The binder covers a surface of bacterial (3R)-hydroxymyristoyl-ACP dehydratase made up of a β-strand, the start of a helix and the loops around them. All structures and effects here come from structure prediction and scoring of the modelled interface, and none is confirmed by experiment.

Target sequence: MTQLPLLRQMHPFRFLDEASLSDDPNGIVGRRRFHADEFYFQGHFPGDPIVPGVLLLEAMAQLSRAYINARHGTIRHGYLAKVASATFHRIVRPGDCVQFRATLVGTDHEMADESSGYYAFKCGAHIGRERVARAEILLHEARSPASDFRSDTERGGSNER

Starting minibinder, 63 residues: SLEVTFELEGMDPEGIIAESEEQIRKLERLLEEGKLSERDRRLARYYIDFFEYLIEIGESMRQ

Predicted structure:
Amino acid sequence: MTQLPLLRQMHPFRFLDEASLSDDPNGIVGRRRFHADEFYFQGHFPGDPIVPGVLLLEAMAQLSRAYINARHGTIRHGYLAKVASATFHRIVRPGDCVQFRATLVGTDHEMADESSGYYAFKCGAHIGRERVARAEILLHEARSPASDFRSDTERGGSNER
Amino acid sequence: SLEVTFELEGMDPEGIIAESEEQIRKLERLLEEGKLSERDRRLARYYIDFFEYLIEIGESMRQ
Repeated sequence: MTQLPLLRQMHPFRFLDEASLSDDPNGIVGRRRFHADEFYFQGHFPGDPIVPGVLLLEAMAQLSRAYINARHGTIRHGYLAKVASATFHRIVRPGDCVQFRATLVGTDHEMADESSGYYAFKCGAHIGRERVARAEILLHEARSPASDFRSDTERGGSNER
Repeated sequence: SLEVTFELEGMDPEGIIAESEEQIRKLERLLEEGKLSERDRRLARYYIDFFEYLIEIGESMRQ
């Protein structure tokens, strides 16, 4: 997924209630309680409300981005470049409070250089001691120029660049 | 128990749709076989809904 556009197509939904850097210098933790009145439960599913799996994946990506922003001290923008693996272990229901964690496991650059690049994270989600989900993701993040205006709708490799 | 591990490489809408359709077919076959536990049947449907949403994303990226 280029950039998880799930947030653009979803109601203005907060994925994390809180997040904080962990004792692990490469780690960040977060939390999200899913309330019964959230809009997507009306259609997912009538009589059997379940948190969609894409929202768990988005929460993991948002937590990982929060780590990047915290370590660089600047706001960055980018996209989810790859899901290297992901597994859902348990359905999440209204009332569940999910604890998320993300650990930076690799980069293609030095963090102190404030350069753009790729960040590899190992992520997990739990309710108490019960595993809910895990993912290994790759984010691309950069300082936020006016880059959203750079989309070239017709590039087709036509240019000699 | 049911374990589905998937990978999404490159943000090509056709690739997202194709991978998602393949995973849905595999999961539907498992459900039709009737050998999954109640827990794993629910989880299989959870994955199907996830991949169906990815197809919707891929379709919207084409337009």

The binder's N-terminal loop runs along the target strand from Lys82 to Thr87, while its second helix sets Tyr46, Tyr47 and Phe50 around target Phe88. Each round is compared with the parent sequence, the best design so far.

Round 1 makes V4Q and E9N in the loop, and predicted binding is greatly reduced. In the parent, the Val4 backbone hydrogen-bonds to target Thr87 and Glu9 forms a salt bridge with target Lys82. The variant has no reliable placement. Losing the charge pair may contribute, but neither substitution is isolated.

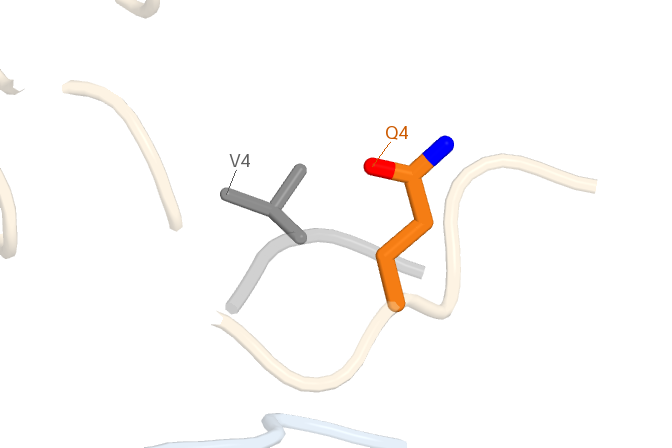
V4Q, with the old side chain gray and the new one orange; target residues, blue in close-ups, are too distant to be drawn here. Only one of the repeated predictions is pictured each time, with dashes for its possible hydrogen bonds; the text counts only contacts that most of the models share.

Round 2 tries Y47H and I57Y in the second helix, and predicted binding is essentially unchanged. His47 still rests on target Phe88 but loses the tyrosine's hydrogen bond to that backbone. Tyr57 keeps contact with target Pro5 and adds Leu4. The effects may cancel or both be small, and the parent sequence stays.

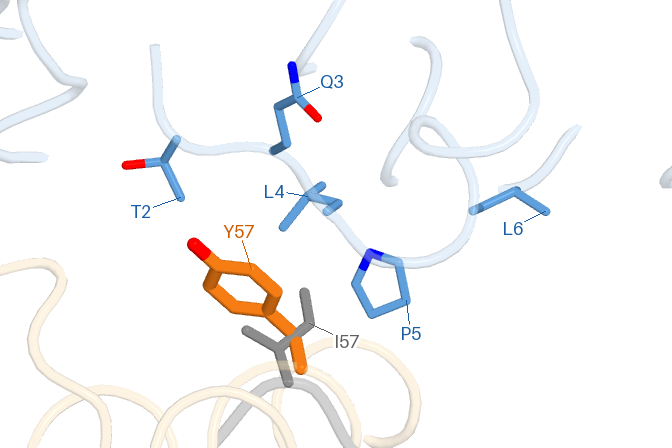
I57Y beside target Gln3, Leu4, Pro5 and Leu6.

Round 3 puts R42E and Y53E in the same helix, giving a better predicted binder. Arg42 only grazes target Ile91, whereas Glu42 packs against it and forms a salt bridge with target Arg93, despite the like charge of nearby Asp48. Glu53 gives up the tyrosine's contact with target Leu6, keeps Val54 and hydrogen-bonds to His44. Binder Glu7 also stops packing against target Lys82. Either new polar pairing could explain the gain, and both substitutions are carried forward.

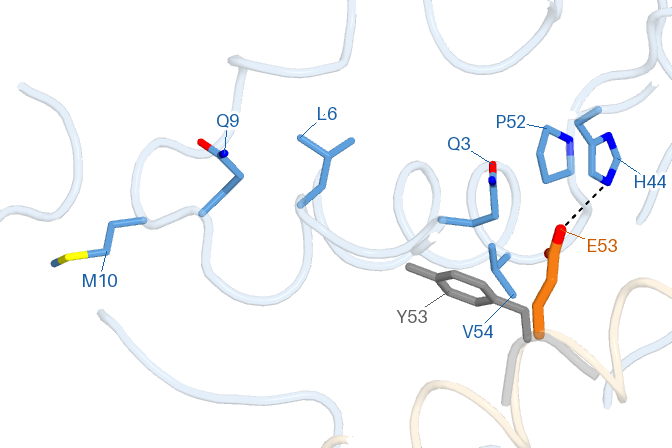
Y53E among target Leu6, His44, Pro52 and Val54.

With L8F and I57D in round 4, the modelled interaction gets weaker. Phe8 keeps the leucine's backbone hydrogen bond and packing with target Val83. Ile57 leans on target Leu4, but Asp57 only brushes Pro5, suggesting that a short, charged side chain suits this nonpolar patch poorly. Binder Glu3 gains contacts with target Thr87, His89 and Arg134, while binder Val4 loses its bond to Thr87. Neither substitution is kept.

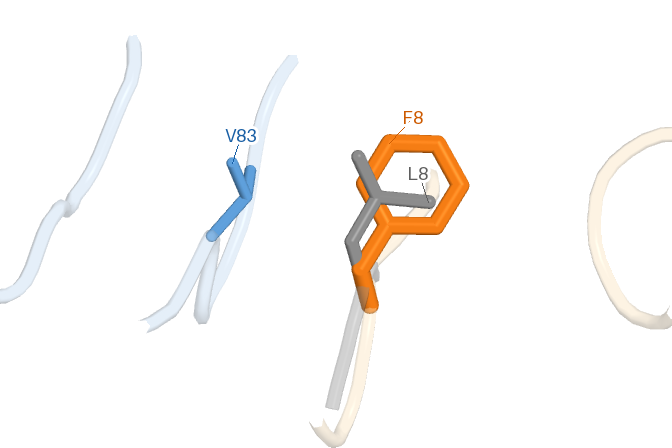
L8F next to target Val83.

Round 5 combines E9I, F50E and I57L and scores far below the parent sequence. No dependable complex emerges. In the parent, Glu9 pairs with target Lys82, Ile57 touches target Leu4, and Phe50 sits among target Gly53, Val54, Leu57 and Phe88. Burying a carboxylate in that hydrophobic site is a likely cost, though the other changes may share the blame.

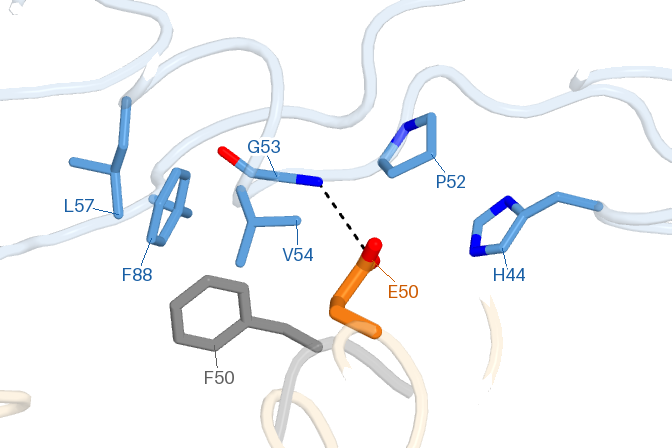
F50E with target Gly53, Val54, Leu57 and Phe88.

Round 6 brings V4I, F6M and R39L, and the variant is expected to be a much weaker binder. Its position on the target is uncertain. The parent's Val4 binds through its backbone and Arg39 makes only glancing contact, but Phe6 packs against target Ala86 and Phe88. Exchanging that flat ring for flexible methionine is therefore the leading suspect.

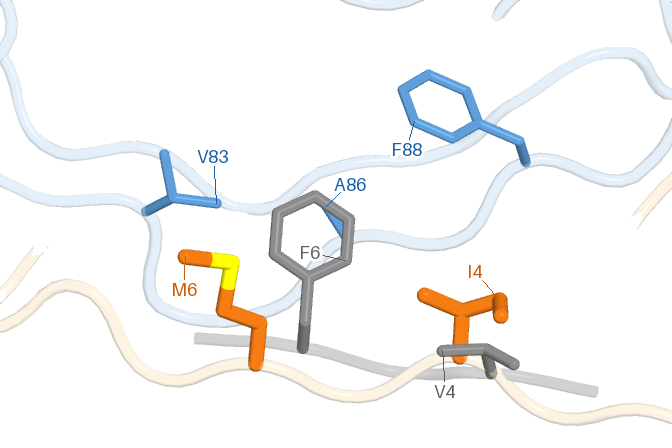
F6M and V4I laid onto the parent's pose, near target Val83, Ala86 and Phe88.

Round 7 makes E42Q, Y46S and E53D, and predicted binding is reduced. Neutral Gln42 loses the salt bridge to target Arg93, and the shorter Asp53 loses the hydrogen bond to target His44. Tyr46 packs against target Ile50, Pro52, Gly53, Phe88 and Ile91 and hydrogen-bonds to the backbone of Val51 and Gly53, while serine scarcely reaches Ile91. The emptied pocket plausibly matters, but the losses cannot be separated. The parent stands.

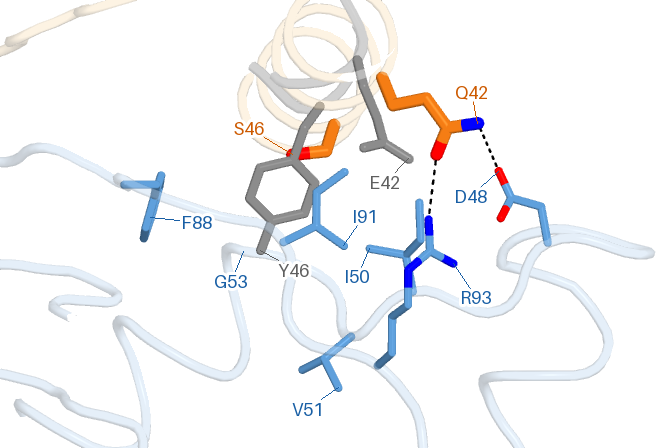
Y46S and E42Q with target Asp48, Ile50, Phe88, Ile91 and Arg93.

Round 8 tests E53Q alone, which scores about level with the parent and is not adopted. Glutamine retains both the hydrogen bond to target His44 and the packing against Val54, so this contact appears not to need a charge.

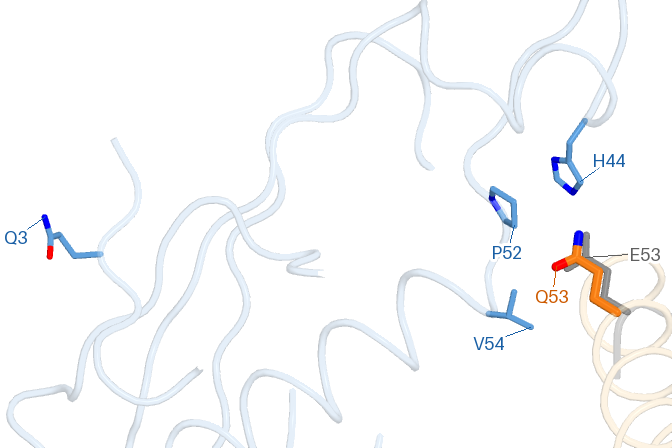
E53Q near target Gln3, His44, Pro52 and Val54.

In round 9, T5A, E42L and F50L yield a far poorer predicted binder that cannot be placed with confidence. Alanine lacks the hydroxyl of Thr5, which hydrogen-bonds to target Thr87, and Leu42 cannot pair with target Arg93. Leu50 remains hydrophobic but may fill the phenylalanine's site less well. Any of these could contribute.

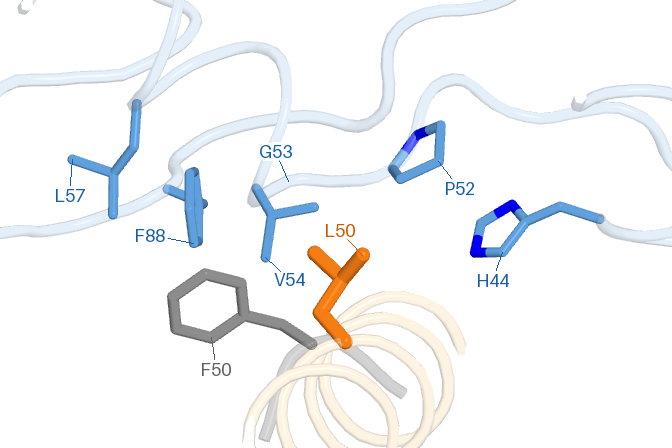
F50L laid onto the parent's pose, among target Gly53, Val54, Leu57 and Phe88.

Round 10 pairs F6N with E53L, and the modelled interaction gets much weaker, leaving no trustworthy contacts to inspect. Asparagine puts a polar amide where the ring meets target Ala86 and Phe88, and the leucine side chain cannot hydrogen-bond to target His44. Both look like chemical mismatches.

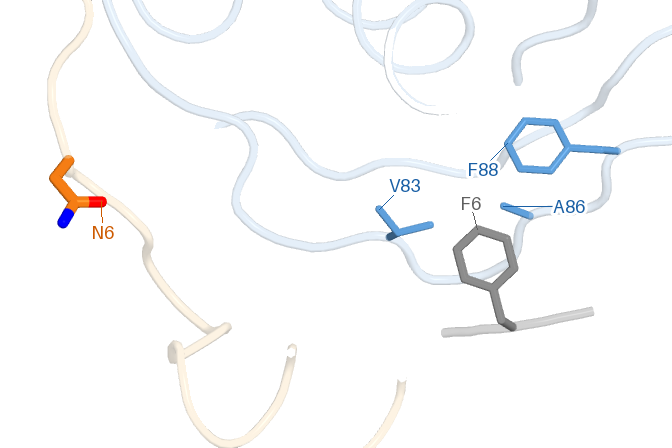
F6N laid onto the parent's pose, beside target Val83, Ala86 and Phe88.

Round 11 changes the loop with F6L, E9L and M11E, and scores far below the parent. The substitutions remove the Phe6 ring, the charge facing target Lys82 and the methionine lying against target Leu80 and Ala81. The binding mode is unresolved, but the result fits the idea that hydrophobicity alone is not enough at binder position 6.

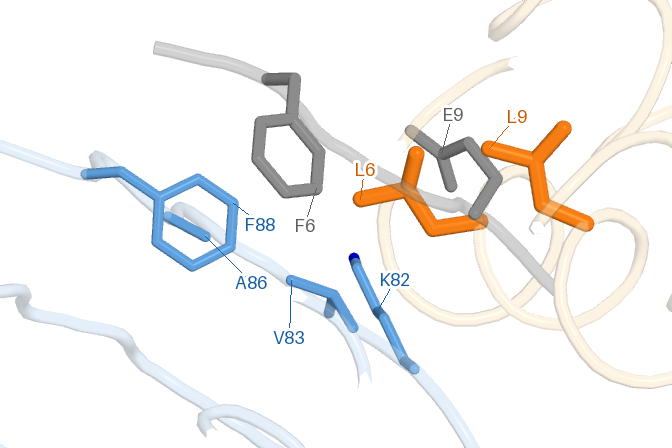
F6L and E9L laid onto the parent's pose, with target Lys82, Val83, Ala86 and Phe88.

Round 12 makes G10A, and predicted binding is improved. Gly10 hardly meets target Ala81, whereas alanine packs against it and forms a backbone-to-backbone hydrogen bond, extending the pairing along the strand. Its methyl group probably also steadies the loop. Binder Phe6 gains contact with target Leu57, and binder Met11 leaves target Leu80 and Ala81. Ala10 joins the parent sequence.

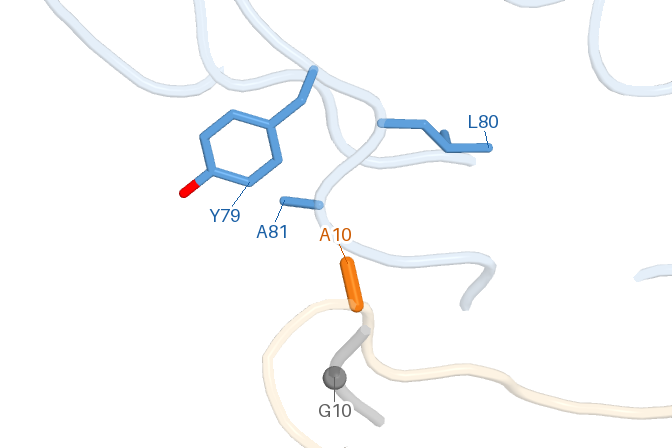
G10A alongside target Tyr79, Leu80 and Ala81.

Round 13 introduces E7D and Y47L, producing a much poorer predicted binder with no credible placement. The parent's Glu7 lies against target Ala84, and Tyr47 both packs against target Phe88 and hydrogen-bonds to its backbone. The shorter reach of aspartate, the loss of the aromatic ring, or both may be responsible.

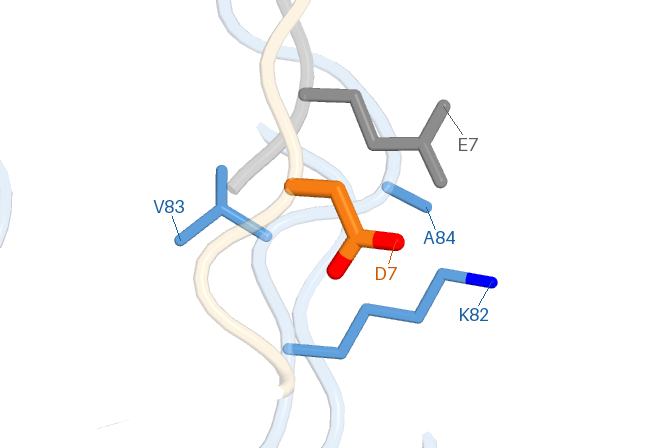
E7D near target Lys82, Val83 and Ala84.

Round 14 combines M11N, Y46F and E53Q, and the variant is expected to be a far stronger binder. Met11 touches target Tyr79 in this parent, while Asn11 has no lasting contact. Phe46 loses the tyrosine's hydrogen bonds and its contact with target Pro52, yet stays against Ile50, Gly53, Phe88 and Ile91. Gln53 restores the hydrogen bond to target His44, which Glu53 lacks in this parent.

The largely nonpolar pocket may prefer a ring with no hydroxyl to bury. E53Q alone makes little difference in round 8, but the background has changed, so no single substitution can be credited. All three are carried forward.

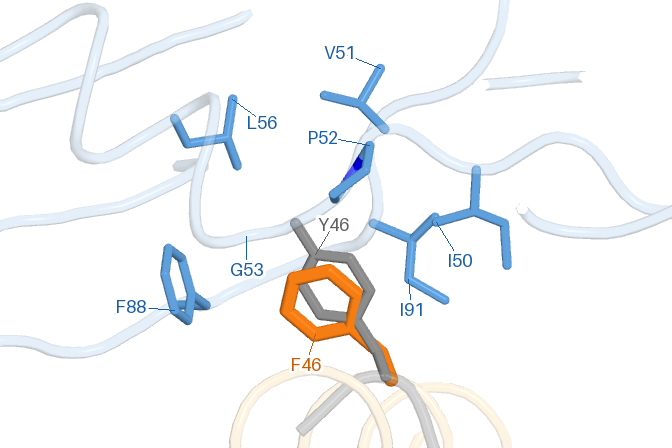
Y46F among target Ile50, Val51, Pro52, Gly53, Phe88 and Ile91.

Round 15 tries R39N in the second helix, and predicted binding is about the same. Arg39 hydrogen-bonds to the backbone of target His89, while asparagine makes no consistent contact, so that bond seems dispensable. The parent keeps Arg39.

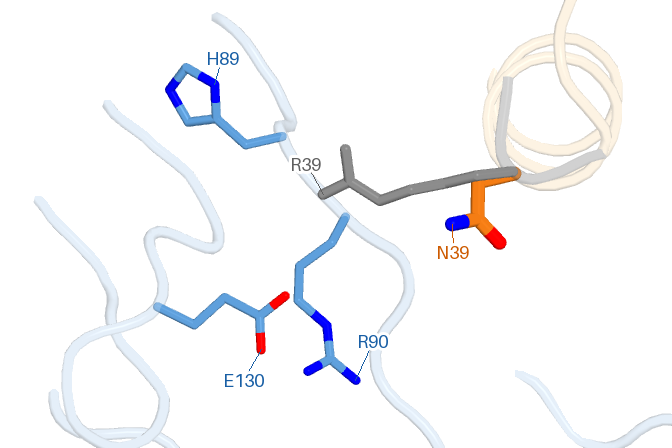
R39N with target His89, Arg90 and Glu130.

Round 16 tests V4I, which scores roughly level with the parent and is not retained. The hydrogen bond to target Thr87 persists, as it uses the binder's backbone. This points further toward F6M as the problem in round 6, without proving it.

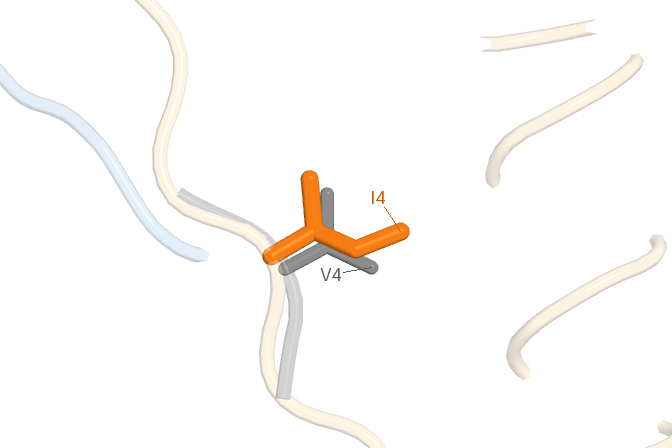
V4I, with no target residue near enough to be drawn.

Round 17 makes E7A, E9M and R39K, and predicted binding is sharply reduced. In the parent, Glu7 packs against target Ala84, Glu9 only skims target Ala81 and Lys82, and Arg39 bonds to target His89. The variant has no reliable pose, and these modest contacts do not explain so large a drop.

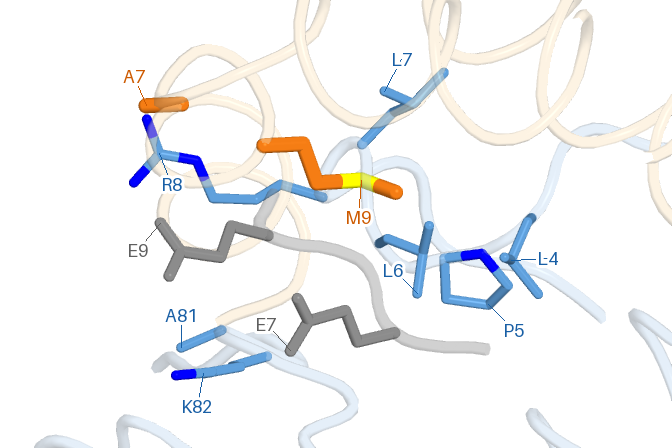
E9M and E7A laid onto the parent's pose, with target Leu4 to Arg8, Ala81 and Lys82.

The best design is the one from round 14, a far better predicted binder than the start. It carries G10A, M11N, R42E, Y46F and Y53Q, and its interface is modelled with confidence.

Final sequence: SLEVTFELEANDPEGIIAESEEQIRKLERLLEEGKLSERDRELARFYIDFFEQLIEIGESMRQ

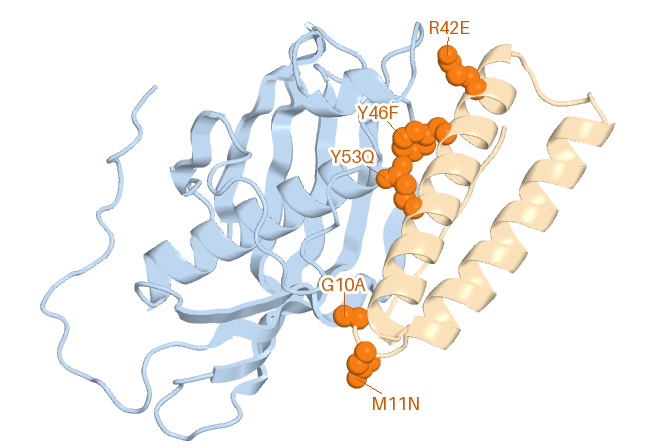
The whole final complex, with the target pale blue, the binder pale orange and side chains that differ from the start as orange spheres.

The predictions favor a binder whose loop pairs with the target strand, with the backbones of binder positions 6, 8 and 10 bonded to target Ala86, Val83 and Ala81. Alanine is preferred over glycine at position 10. They also favor aromatic rings around target Phe88: phenylalanine at binder positions 6, 46 and 50, with tyrosine, or perhaps histidine, at 47. At the rim, they favor Glu42 facing target Arg93, glutamine or glutamate at 53 to reach target His44, and a bulky hydrophobic residue at 57. Binder position 4 tolerates isoleucine, and 39 tolerates asparagine.

The changes to avoid are inferred from combined substitutions: replacing binder Phe6 or Phe50, removing the ring at 46 or 47, and placing charge against the target's nonpolar patches. Binder Glu7 and Glu9 are also best kept, since every variant altering either scores far below its parent, although neither is tested alone.